# Nanobody variants against a DUF4367 domain-containing protein

The target is a DUF4367 domain-containing protein from Hungatella.

Target sequence: MIANPFVDCQTMETAAEVAGFEFRTPEQVEGISEKKIQAVDQEMIQVIYSADENQILIRKAPGTRNISGDYNNYQKEETITVDERQVTLKGNDGVISLATWSANDYSYSIYVSAGMAQDSIVSLVQAIH

Starting nanobody, numbered sequentially along the chain: EVQLLESGGGEVQPGGSLRLSCAASGFTLSDYAMSWYRQAPGKQREWVSHITRRGSTYYAESVKGRFTISRDNAKNTLYLQMSSLRAEDTAVYYCARYDFGIFGWLLVWGQGTLVTVKP

Every structure and binding outcome here is a computed prediction, not a measurement.

## CDR3 and CDR2 contacts

The first candidate, Y98F in CDR3, ranks worse than the starting design. Binder Tyr98 rests against target Pro5, and with phenylalanine in its place the model cannot position the nanobody reliably. Only a hydroxyl is removed, which suggests that a polar tip is useful here, although the Pro5 contact does not explain why.

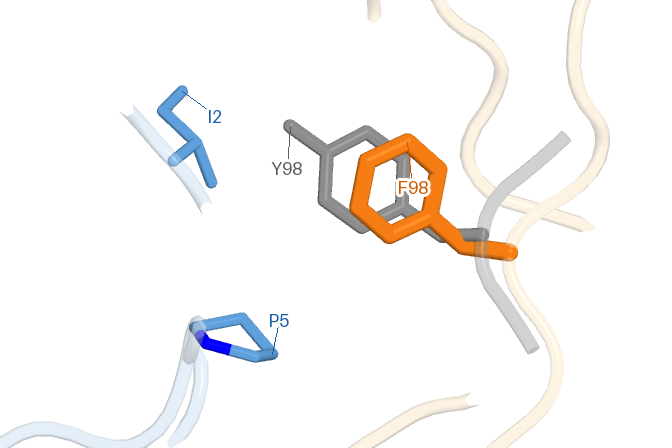
Y98F beside target Ile2 and Pro5, with the old side chain in gray, the new one in orange and target residues in blue. Only one of the repeated predictions is pictured each time, with dashes for its possible hydrogen bonds; the description keeps to bonds found in a majority of the models.

I102K, also in CDR3, is predicted to be tolerated, ranking about level with the start. Like isoleucine, the lysine lies against target Asp70 and Tyr111, probably using its long hydrocarbon stem. It adds a backbone hydrogen bond to target Arg59, but binder Arg53 and Trp105 lose hydrogen bonds and binder Tyr98 leaves target Pro5. The mutation is not kept.

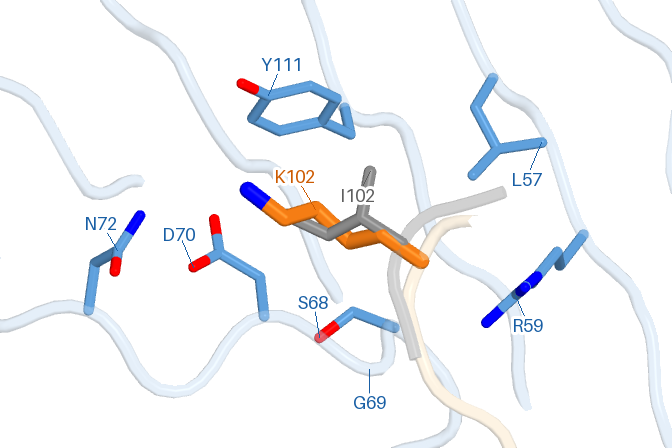
I102K among target Arg59, Asp70 and Tyr111.

In CDR2, T52H leaves the ranking essentially unchanged. Binder Thr52 hydrogen-bonds to target Gln42 and also touches Glu43. Histidine bonds to target Asp41 and Glu43 instead, and binder Arg54 settles against target Pro62. This richer polar network brings no predicted gain, perhaps because exposed polar groups are already well served by water. Threonine stays.

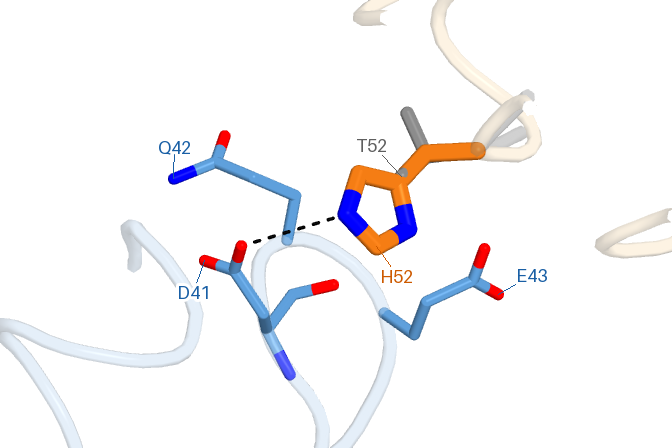
T52H next to target Asp41, Gln42 and Glu43.

R54L, further along CDR2, is predicted to be advantageous. The arginine only grazes the target around Ala19, Gly20, Phe21, Gln42 and Pro62. Leucine sits against Gln42 and Pro62, and neighboring binder Arg53 gains contact with target Glu43. A compact nonpolar side chain plausibly suits the proline ring better than a long, charged one. This candidate becomes the best design so far.

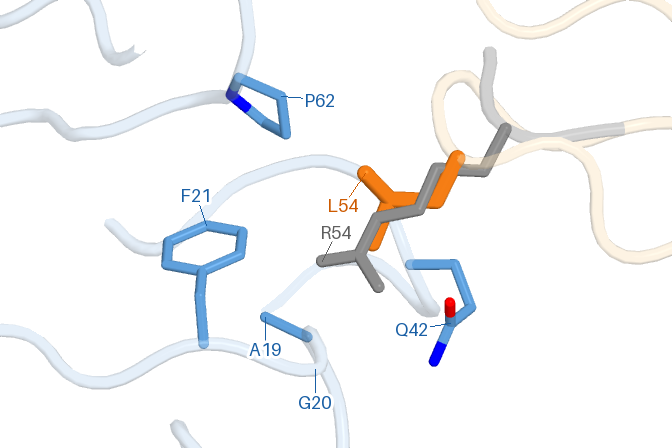
R54L with target Ala19, Gly20, Phe21, Gln42 and Pro62.

## CDR3 at the target's N-terminal segment

W105P ranks about the same as the best design so far. Binder Trp105 covers the target from Ile2 through Phe6 and hydrogen-bonds to Asn4, whereas proline makes no lasting contact. Elsewhere, binder Trp47 and His50 reach target Ile2 and binder Asp99 forms a salt bridge with target Arg65, while binder Arg53 and Tyr58 lose interactions. The new contacts may offset the missing ring, but the mutation is not carried forward.

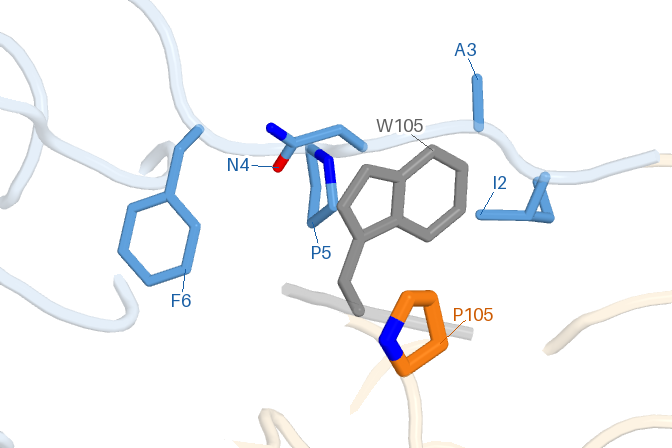
W105P along target Ile2 through Phe6.

With W105T at the same position, the nanobody is less likely to bind, by the model. Threonine retains only the contact with target Pro5. Binder Ile102 picks up target Leu57 and Gly69, but binder Phe103 comes away from target Ile48, Gln55 and Leu57. The cost therefore seems to spread to how the rest of CDR3 sits.

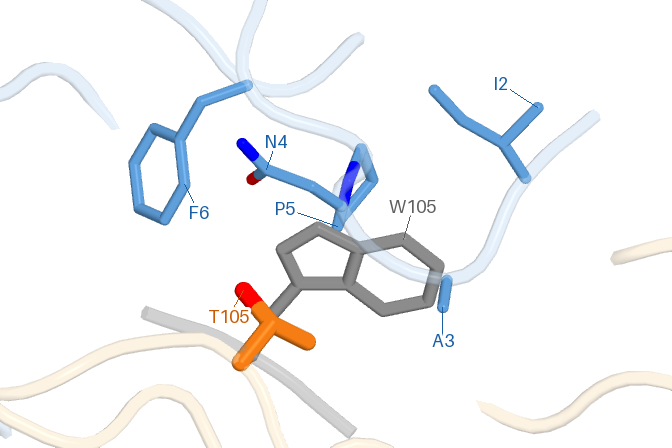
W105T facing target Ile2, Ala3, Asn4, Pro5 and Phe6.

## The surfaces around target Pro62 and Tyr111

L54Y in CDR2 ranks worse than the best design so far. Binder Leu54 lies against target Gln42 and Pro62, while the tyrosine variant gives no dependable arrangement of the complex. Its longer, hydroxyl-tipped side chain may fit poorly here, but there are no new contacts to confirm that.

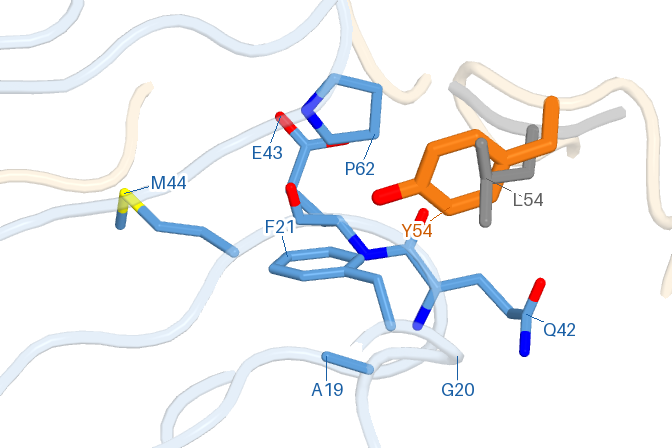
L54Y laid onto the earlier design's pose, near target Gly20, Gln42 and Pro62.

The CDR3 mutation I102A is predicted to be severely damaging. Binder Ile102 spans target Asp70 and Tyr111, and once it is cut back to a methyl group the model finds no convincing placement. Since lysine holds the same contacts and is tolerated, the likely requirement is enough side-chain length to reach this surface.

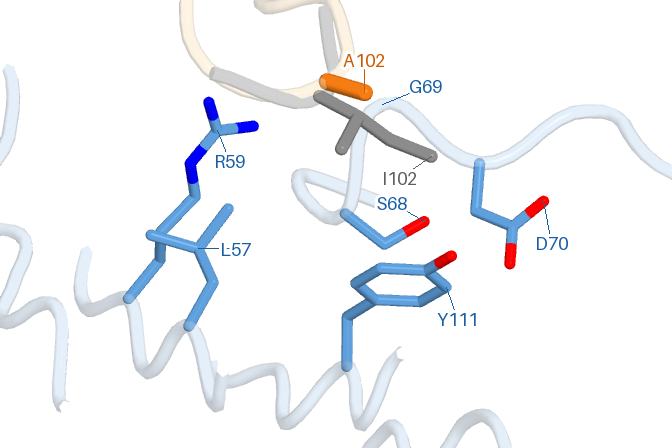
I102A with target Leu57, Arg59, Asp70 and Tyr111.

## Around target Pro5 and Glu43

W105K makes the nanobody far less likely to bind, by the model. The tryptophan's broad contact with target Ile2 through Phe6 gives way to a complex too uncertain to interpret. Proline is tolerated here, so losing the ring is not a sufficient explanation. A flexible, charged side chain may be especially unsuited to this largely nonpolar stretch.

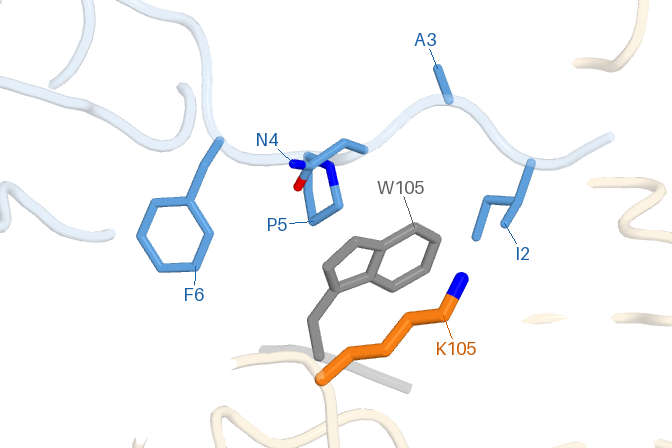
W105K beside target Ile2 through Phe6.

Y98R in CDR3 ranks better. Arginine preserves the contact with target Pro5 and adds a salt bridge to target Glu43, so it appears to serve both a nonpolar ring and a nearby acid. A backbone hydrogen bond to target Arg59 shifts from binder Phe100 to Ile102. Binder Phe100 also leaves target Pro5, and binder Arg53 loses its bond to the backbone of target Pro62. The salt bridge plausibly outweighs these losses, and R54L/Y98R is now the best design so far.

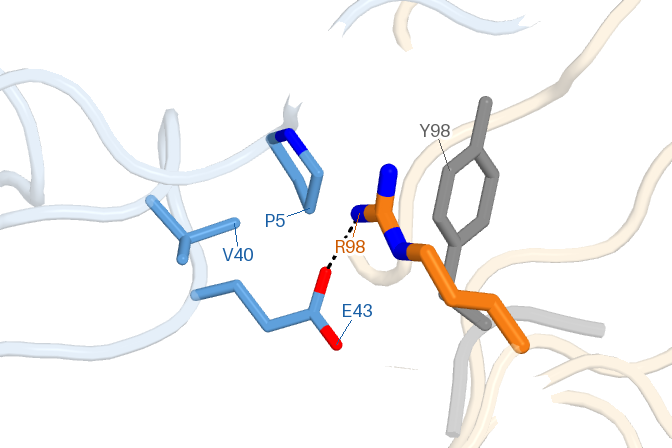
Y98R with target Pro5, Val40 and Glu43.

The next candidate, R98V/W105F, ranks far worse. Valine cannot reproduce the salt bridge from binder Arg98 to target Glu43, and phenylalanine offers a smaller ring where binder Trp105 meets target Asn4, Pro5 and Phe6. No reliable complex emerges, and the damage cannot be apportioned between the two CDR3 mutations.

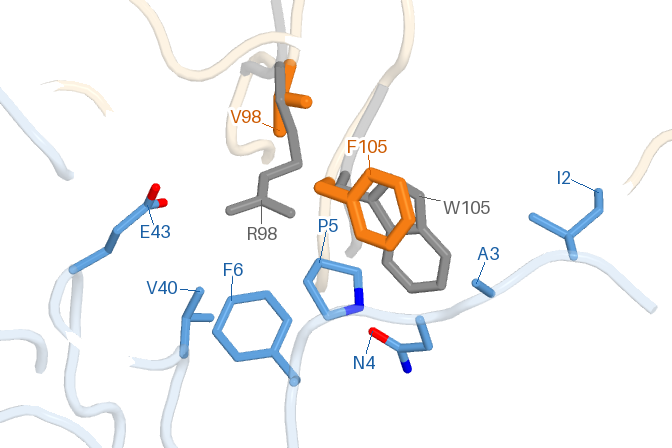
R98V/W105F near target Asn4, Pro5, Phe6 and Glu43.

A33Q/F100N, pairing CDR1 with CDR3, is predicted to be strongly damaging. Binder Ala33 only brushes target Glu43, while binder Phe100 nestles among target Phe6, Val40, Glu43 and Met44. The model cannot place this variant with any assurance. Small, polar asparagine seems a poor match for that mostly hydrophobic patch, but the larger glutamine could also crowd the interface, and neither is tested alone.

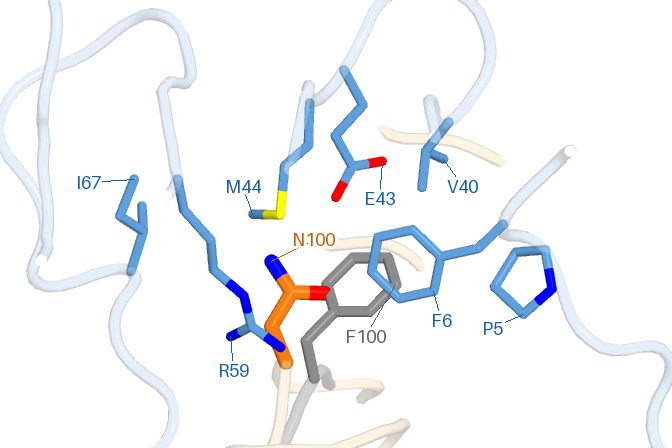
F100N among target Phe6, Val40, Glu43 and Met44.

## Along target Arg59 to Arg65

D31E/R53L, in CDR1 and CDR2, is predicted to be strongly advantageous. Binder Glu31 does what the aspartate does, lying against target Arg65 and bonding to it through the backbone. Binder Leu53 keeps the arginine's contact with target Pro62 and adds one with Glu43. Leucine may be easier to bury there than a charged group, but this modest contact change does not account for so large a gain, and neither mutation can take sole credit. Both join the best design so far.

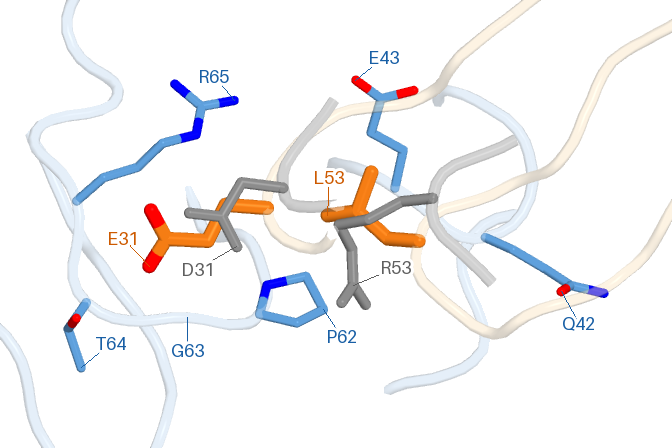
D31E/R53L with target Glu43, Pro62 and Arg65.

In the same two loops, E31R/L54F is predicted to be tolerated, with little change in rank. Binder Arg31 loses the backbone hydrogen bond and only skims target Gly63 and Arg65, possibly because like charges repel. Binder Phe54 reaches target Gly20, Gln42 and Pro62, where leucine at this stage contacts only Gln42. A loss and a gain may be canceling, and neither mutation is kept.

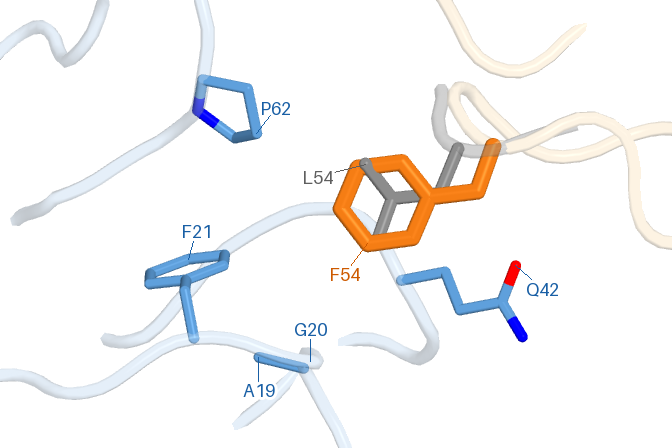
L54F beside target Gly20, Gln42 and Pro62.

L53R/I102P, in CDR2 and CDR3, ranks far worse than the best design so far. It removes binder Leu53 from target Glu43 and Pro62, and replaces binder Ile102, which contacts target Asp70 and Tyr111 and makes a backbone hydrogen bond to Arg59. The resulting complex is too uncertain to read. Proline restricts the backbone and may distort CDR3, but restoring the arginine may also contribute.

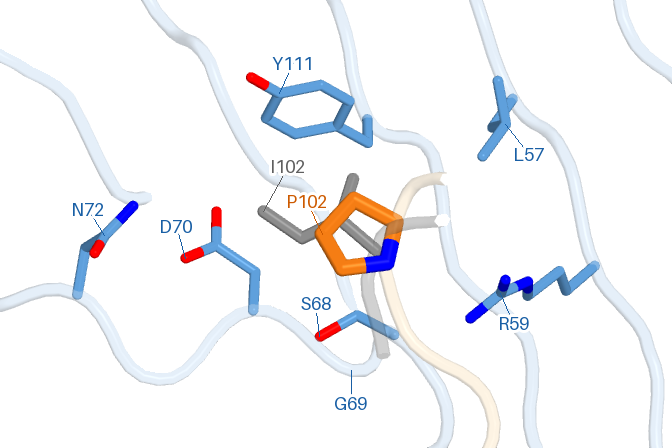
I102P near target Arg59, Asp70 and Tyr111.

## The whole interface

The best design overall is D31E/R53L/R54L/Y98R. It ranks far better than the start, and its interface is predicted with moderate confidence.

Final sequence: EVQLLESGGGEVQPGGSLRLSCAASGFTLSEYAMSWYRQAPGKQREWVSHITLLGSTYYAESVKGRFTISRDNAKNTLYLQMSSLRAEDTAVYYCARRDFGIFGWLLVWGQGTLVTVKP

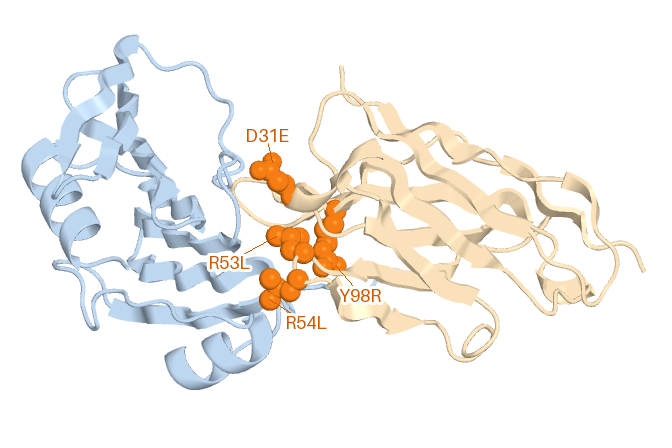
The final complex, with the target in pale blue, the binder in pale orange and the side chains of D31E/R53L/R54L/Y98R as orange spheres.

The predictions favor a CDR3 that combines nonpolar bulk with a well-placed positive charge. At binder position 98 that means arginine, which reaches both target Pro5 and Glu43. Position 102 appears to need a side chain long enough to meet target Asp70 and Tyr111, while the backbone there and at binder Gly101 bonds to target Arg59. Aromatic residues supply much of the remaining contact: binder Phe100 on target Phe6, Val40 and Met44, binder Phe103 on target Gln55 and Tyr111, and binder Trp105 on the target's N-terminal segment.

In CDR2, the favored design places leucines at 53 and 54 against target Gln42, Glu43 and Pro62, though the support for Leu53 comes only from paired mutations. Hydroxyl-bearing binder Thr52, Ser56 and Tyr58 provide hydrogen bonds to the target loop at Asp41 and Gln42. In CDR1, binder Glu31 and Tyr32 lie against target Arg65.

The predictions argue against phenylalanine at binder position 98, tyrosine at 54, alanine at 102, and threonine or lysine at 105. R98V/W105F, A33Q/F100N and L53R/I102P are strongly disfavored as pairs. Extra hydrogen bonds alone, as with histidine at 52, need not improve predicted binding.